The target is the single-stranded DNA-binding protein of Deltaproteobacteria bacterium HGW-Deltaproteobacteria-12.

Target sequence: MNKVQLEGRLGRDPETKFTASATQITTVSLATSNDYKDKATGQYVKKPASWHSIVCFGDVAKALAEYRKGDIIHAEGKIQYEDWTDAEGKKRTGTKIICFSVELKTT

Starting nanobody, numbered sequentially along its chain: QVQLVESGGGLVQAGGSLRLSCAASGSNVRLSYTGWYRQAPGKQRELVAAISSDGGIYYADSVKGRFTLSRDNAKNTVYLQMNSLKPEDTAVYYCNVYYRRDYWGQGTQVTVSS

The predicted pose of the binder on its target:
């Protein structure tokens, strides 16, 4: 089982490209909150957000392309790890979420 | 119900031009993803051009430099300008819109004579 559910805000407008076979690829960054409420004071404690790279294909990409920066979405997909060697010869690892569904939660 | 109305097809000589239109009518569907497909007799339907909701554009290699997509959001209409038409462009052209699901027009005939 490789399943991820995320709910958060888009950090930018989506970007769309097409493959040579005409498949739509739409990408966006998604911020999820790490803020918590301090039980003793009742105050929210702000934390840096977690940032996720969202990649959608086909019909899911068409849906994502309608969304805008600041929209709250629910995304379901899988984690995919990428490995590469940068121009300086260092090994790098990144992650992206390959979405199977997206849904707009606000405007 | 969403209905797509294609127009602008017809008969034209090789080297000529036609402008196809796809307009959405009915309840509150905005044109988002819009694709133009074509199907010649005995062939599979193929995507010739598409525009995504965020403005990304695709052209098939066979039509690049000759066909141009444009969108008029005020009229809720997408246009396909077809220039330098060739006999092999002869087909039924279909408008496809994706908004939560696929919608298809009935098709418009384009015939290019030599």
């Amino acid at each position: 089982m490789n399943k991820v559910q995320l709910e958060g805000r888009l950090g930018r407008d989506p970007e769309t490209k097409f493959t040579a076979s005409a498949t739509q690829i739409t990408t966006v960054s998604l911020a999820t909150s790490n803020d918590y409420k301090d039980k003793a004071t009742g105050q929210y404690v702000k934390k840096p957000a977690s940032w996720h790279s969202i990649v959608c294909f086909g019909d899911v990409a068409k849906a994502l392309a309608e969304y805008r920066k600041g929209d709250i979405i629910h995304a379901e997909g899988k984690i995919q790890y990428e490995d590469w060697t940068d121009a300086e010869g260092k090994k790098r690892t990144g992650t992206k979420i390959i979405c199977f569904s997206v849904e707009l939660k606000t405007t | 119900q969403v209905q797509l109305v294609e127009s602008g097809g017809g008969l034209v000589q090789a080297g000529g031009s036609l402008r196809l239109s796809c307009a959405a009518s009915g309840s509150n569907v905005r044109l988002s993803y819009t694709g133009w497909y074509r199907q010649a007799p005995g062939k599979q339907r193929e995507l010739v051009a598409a525009i995504s909701s965020d403005g990304g554009i695709y052209y098939a290699d066979s039509v690049k430099g000759r066909f141009t997509l444009s969108r008029d959001n005020a009229k809720n209409t997408v246009y396909l300008q077809m220039n330098s038409l060739k006999p092999e462009d002869t087909a039924v052209y279909y408008c496809n819109v994706y908004y939560r699901r696929d919608y298809w027009g009935q098709g418009t005939q384009v015939t290019v004579s030599s």

Every structure and every effect on binding described here is predicted by computation rather than measured.

The first mutant carries T34A, at a CDR1 threonine of the binder that has no lasting contact with the target. Predicted affinity decreases sharply, and the starting design remains the current lead. No reliable binding arrangement is found, a result the contacts do not explain.

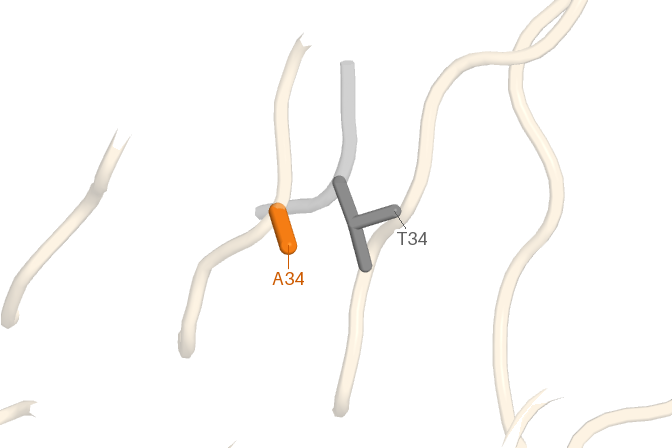
T34A, with no target residue near enough to draw; close-ups show old side chains in gray, new ones in orange and target residues in blue. In every panel, a dashed line is a polar contact in that particular model; a bond that most other predictions lack is treated as absent in the text.

In CDR2, S53N and D54M replace a serine lying against target helix residues A65 and E66, and an aspartate that touches A65 and hydrogen-bonds to the side chain and backbone of target T16. The pair is strongly disfavored by the calculation, leaving no well-defined complex. Methionine cannot supply those hydrogen bonds, though either mutation could be responsible.

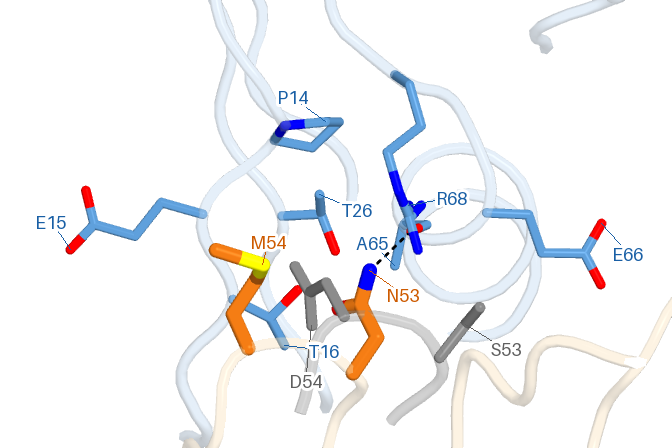
S53N and D54M near target T16, A65 and E66.

S32H changes a CDR1 serine hydrogen-bonded to target E66, while S52Q changes a CDR2 serine resting on target T16. The result is a large predicted loss, and the binder's placement becomes uncertain. Glutamine may be too long for the space beside the target strand.

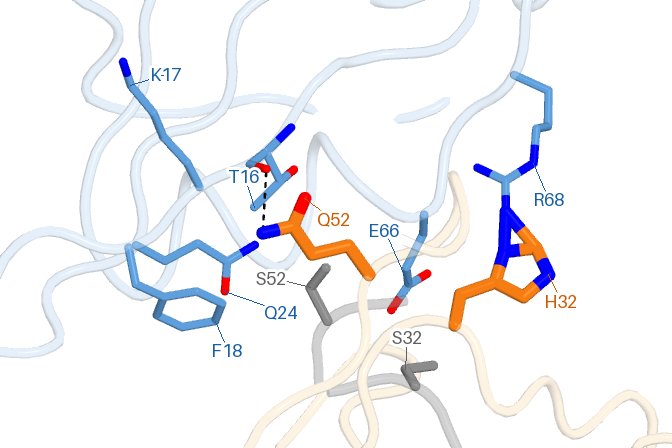
S32H and S52Q with target T16, F18 and E66.

D54P replaces the binder's hydrogen-bonding partner for target T16, and N96F alters a CDR3 residue with no regular target contact. This mutant is computed to be very unfavorable and has no convincing docked structure. Proline lacks a polar side chain and may distort the loop, but its effect cannot be separated from that of the bulky phenylalanine.

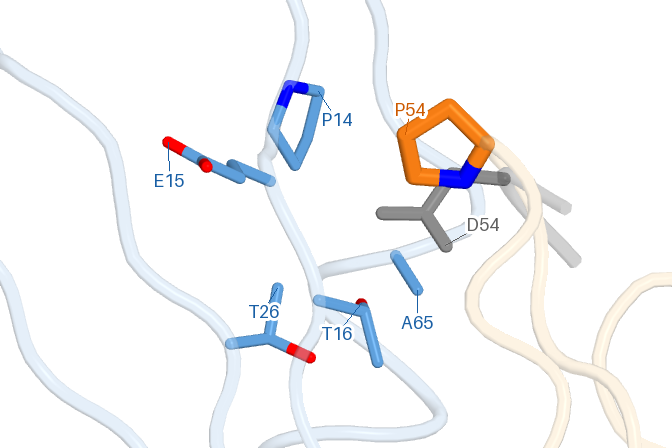
D54P, overlaid on the earlier pose, near target T16 and A65.

D54H changes the same aspartate, now together with Y58M, at a CDR2 tyrosine that lies on target F18 and A22. Predicted affinity decreases greatly, with no dependable pose to inspect. Histidine can form hydrogen bonds, but its ring may fit poorly beside target T16.

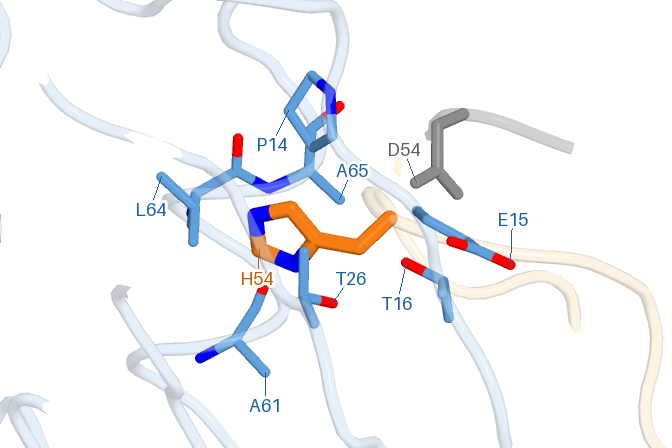
D54H, overlaid on the earlier pose, with target T16, L64 and A65.

D54L and G56L put leucines in place of that aspartate and of a CDR2 glycine that grazes target T16 and F18. The combination is predicted to be very harmful, and no clear interface emerges. Lost hydrogen bonds and crowding of the loop are both plausible causes.

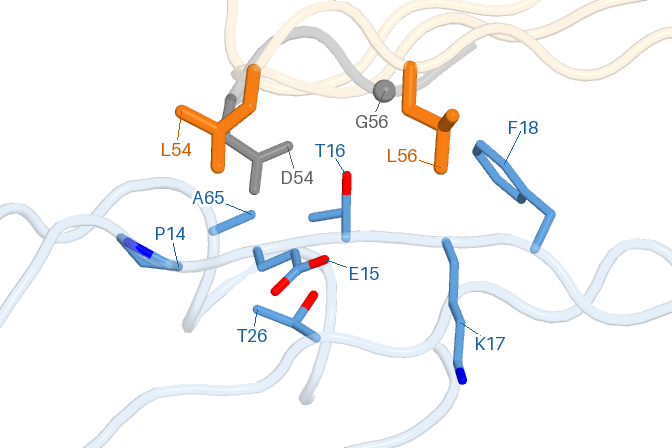
D54L and G56L beside target T16, F18 and A65.

In CDR3, N96S alters the asparagine that lacks a steady partner, and Y98L replaces a tyrosine set against target D59 and K62. A large predicted loss follows, so the starting design is still the current lead. The mutant cannot be placed reliably, perhaps because leucine covers the helix surface less well than a broad aromatic ring.

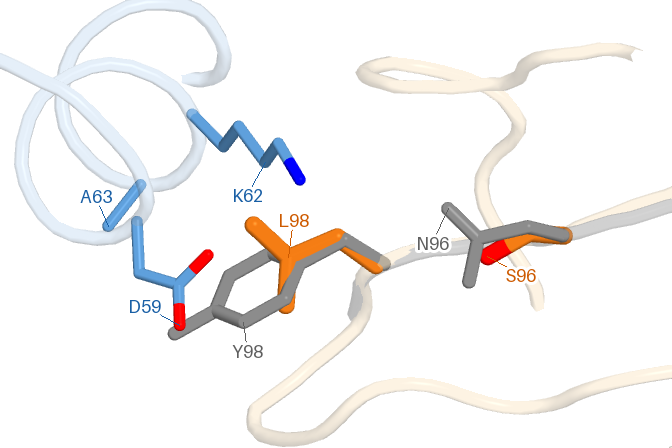
N96S and Y98L, overlaid on the earlier pose, with target D59, K62 and A63.

The next mutant combines D54T, at the aspartate bonded to target T16, with I57L, at a CDR2 residue that only brushes target F18. Predicted affinity increases, and both mutations enter the current lead. Binder T54 packs against T16 and keeps a hydrogen bond to its side chain, giving up the backbone bond, while L57 remains marginal. Nearby, binder S52 gains a hydrogen bond to T16, binder A50 and S52 meet F18, and binder S53 loses its packing on target A65 and E66. The compact, neutral threonine probably lets CDR2 settle against the strand, although neither mutation is tested alone.

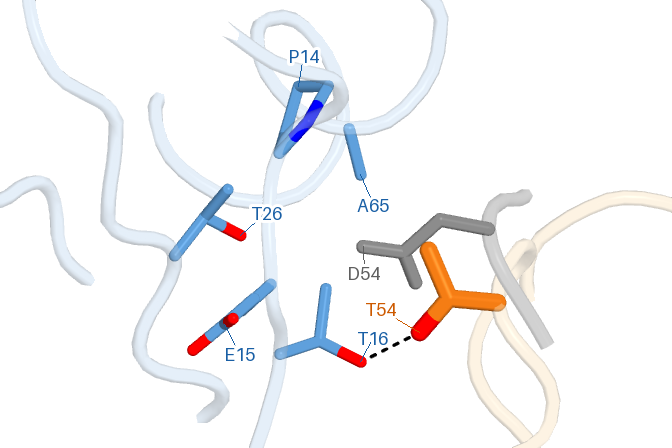
D54T with target P14, T16 and A65.

Y33G removes a CDR1 side chain that, in the current lead, touches both target F18 on the strand and K62 on the helix. The calculation strongly disfavors it and yields no trustworthy complex. The tyrosine ring probably bridges the two surfaces, and glycine may also loosen the loop.

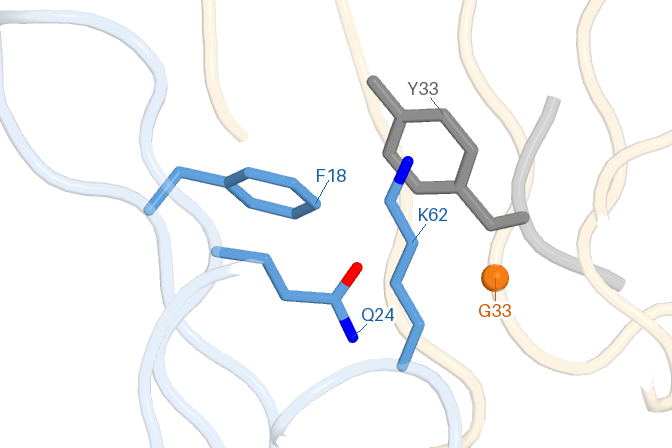
Y33G near target F18, Q24 and K62.

Y33A trims the same bridging tyrosine to a methyl group. Predicted affinity decreases steeply, again without a settled pose. Since alanine does not share glycine's flexibility, the missing ring is the likelier explanation for both results.

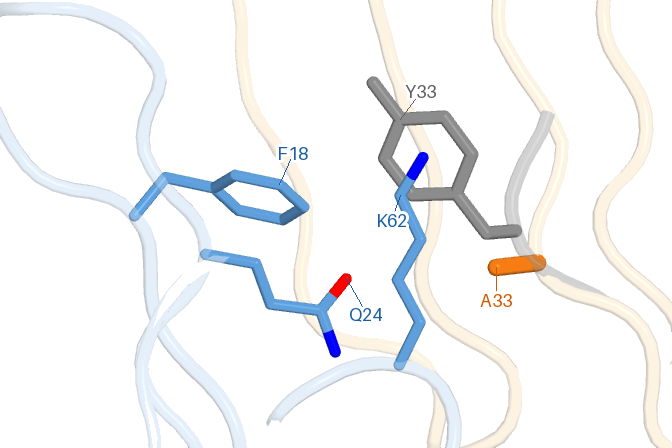
Y33A near target F18, Q24 and K62.

I51V shortens a CDR2 residue in faint contact with target F18, and S52I replaces the serine that now hydrogen-bonds to target T16 and touches both T16 and F18. Together they are computed to be highly unfavorable, and the binding geometry is unresolved. Isoleucine adds bulk and removes a hydroxyl, which may be costly so close to the strand.

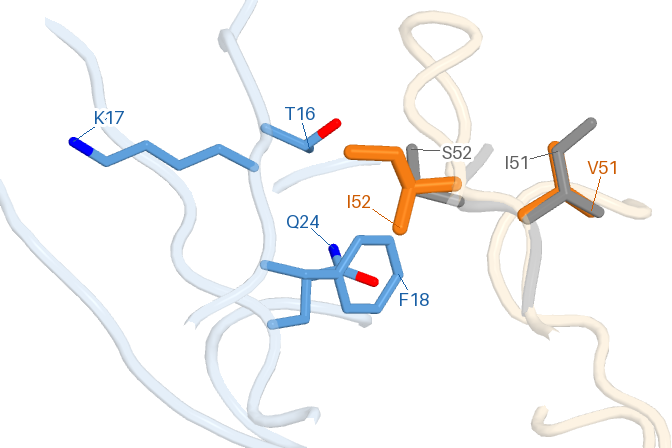
I51V and S52I, overlaid on the earlier pose, with target T16 and F18.

G56T alters the glycine skimming target T16 and F18, and Y98P replaces the tyrosine on target D59 and K62. The predicted loss is large, with no credible docking. Proline both removes the aromatic surface and constrains CDR3, a plausible cause, though the branched threonine may contribute.

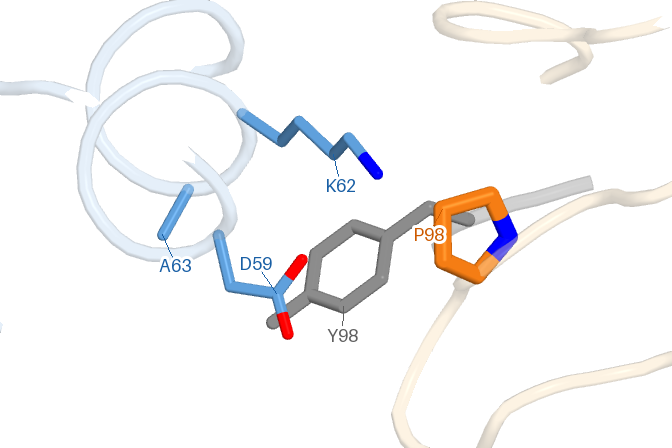
Y98P, overlaid on the earlier pose, beside target D59, K62 and A63.

S32H and Y58M now appear together, at the serine bonded to target E66 and the tyrosine on target F18 and A22. They are predicted to be harmless but bring no clear gain, and are not kept. Histidine preserves the hydrogen bond and packs against E66, while methionine covers the same two nonpolar residues. This suggests that their earlier partners, S52Q and D54H, drove those losses, although the background has since changed.

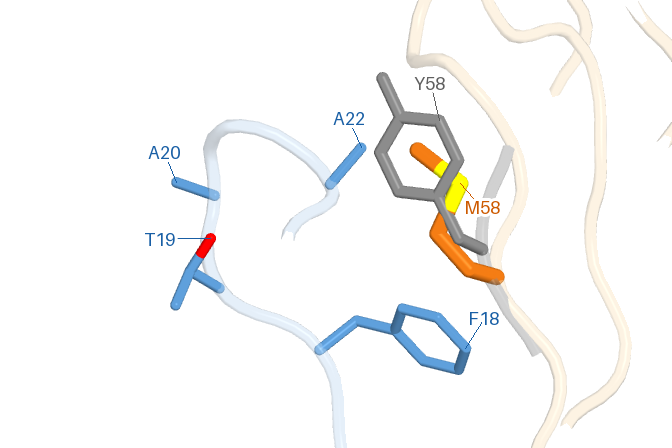
Y58M with target F18 and A22.

D102N changes a CDR3 aspartate that sits close to another negative charge, target D59. The mutation is favored by the calculation and joins the current lead. Binder N102 hydrogen-bonds to D59, and binder Y98 gains contact with target A63. An amide of nearly the same size apparently turns a repulsion into an attraction.

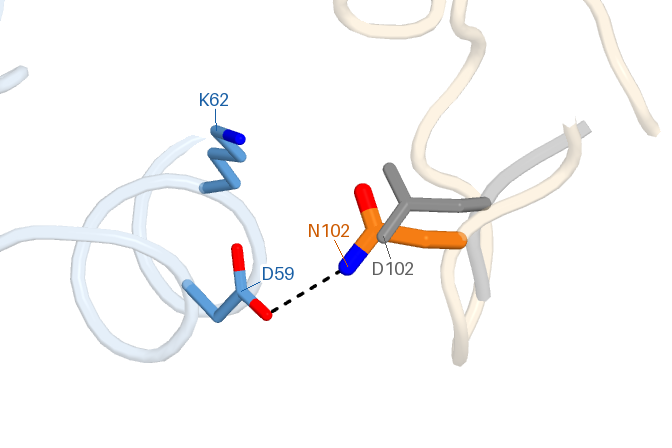
D102N beside target D59 and K62.

S52V and T54S alter the two binder residues that hydrogen-bond to target T16 and pack against it. Predicted affinity decreases markedly. V52 still touches target T16 and F18 but cannot form the bond, and S54 has no stable contact. Binder Y33 and A50 also lose F18, and binder Y98 loses target D59. The hydroxyl at 52 and the methyl at 54 may both help to seat the wider interface.

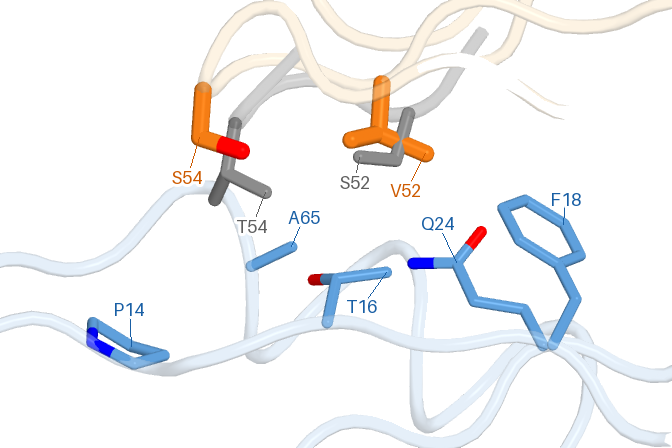
S52V and T54S with target T16, F18 and A65.

S32E and L57Y change residues that, in the current lead, lightly touch target E66 and F18 respectively. The mutant is predicted to be very harmful and adopts no definite pose. Glutamate would plausibly repel E66, and tyrosine may be too large for its site.

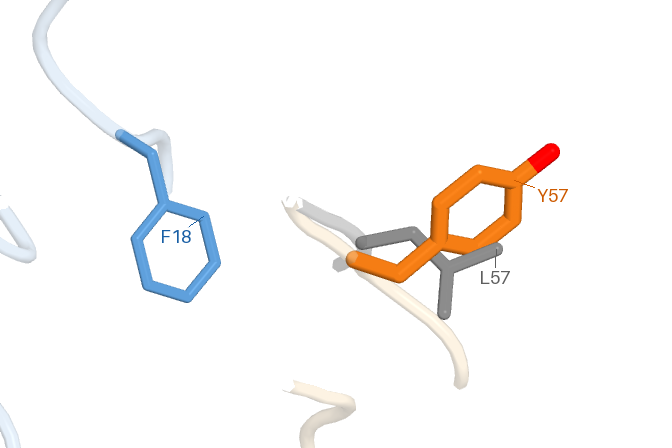
L57Y, overlaid on the earlier pose, near target F18.

T34A, at the threonine that still has no steady target contact, is paired with G56A, at the glycine grazing target T16 and F18. There is a predicted gain, and both mutations are kept. Binder A56 rests on F18, while A34 makes no lasting contact. Target E66 gains packing from binder Y98 and a hydrogen bond from the backbone of binder R100. The new methyl at 56 may fill a small gap, but the contacts do not explain why T34A is acceptable here after its predicted harm in the starting design.

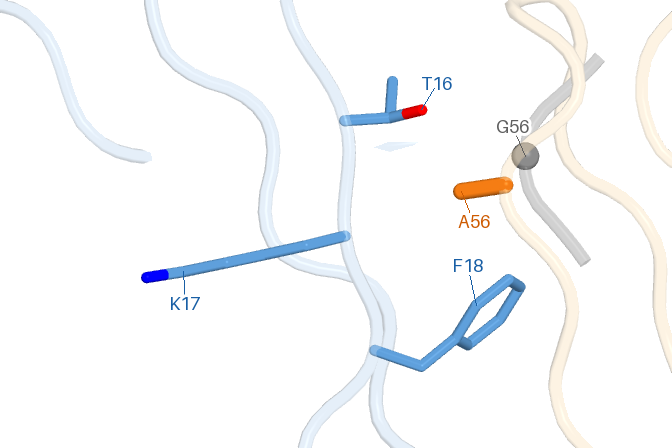
G56A with target T16, K17 and F18.

This mutant is the best design overall, carrying T34A, D54T, G56A, I57L and D102N. It is computed to be far more favorable than the start, and its modelled interface is of moderate confidence.

Final sequence: QVQLVESGGGLVQAGGSLRLSCAASGSNVRLSYAGWYRQAPGKQRELVAAISSTGALYYADSVKGRFTLSRDNAKNTVYLQMNSLKPEDTAVYYCNVYYRRNYWGQGTQVTVSS

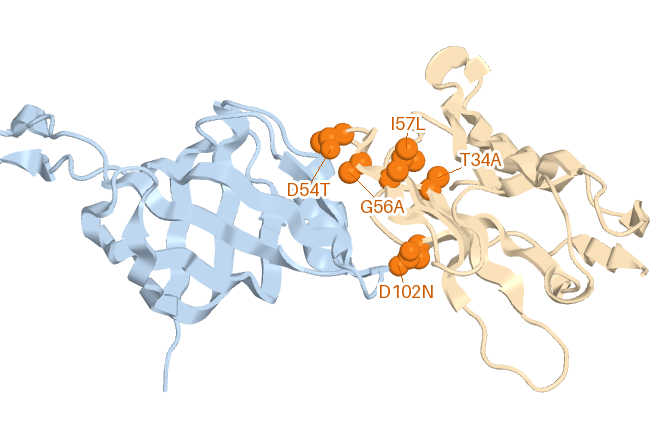
The final complex, with the target in pale blue, the binder in pale orange and the mutated side chains as orange spheres.

The predictions favor a binder that spans two target surfaces, the strand around T16 and F18 and the helix from D59 to E66. At target T16 they favor small hydroxyl side chains, serine at binder position 52 and threonine at 54. Around target F18 they favor close nonpolar packing from binder A50, A56 and position 58, where either tyrosine or methionine appears to serve. Binder Y33 links strand to helix, and Y98 covers the helix itself. The acidic target residues suit neutral hydrogen-bonding partners: asparagine at binder position 102 for D59, and serine or histidine at 32 for E66.

The predictions argue against stripping the ring from binder Y33 or leaving a negative charge beside target D59. With less certainty, because the evidence comes from paired mutations, they also disfavor replacing binder Y98, placing an acid near target E66, and putting bulky or purely nonpolar side chains at binder positions 52 and 54.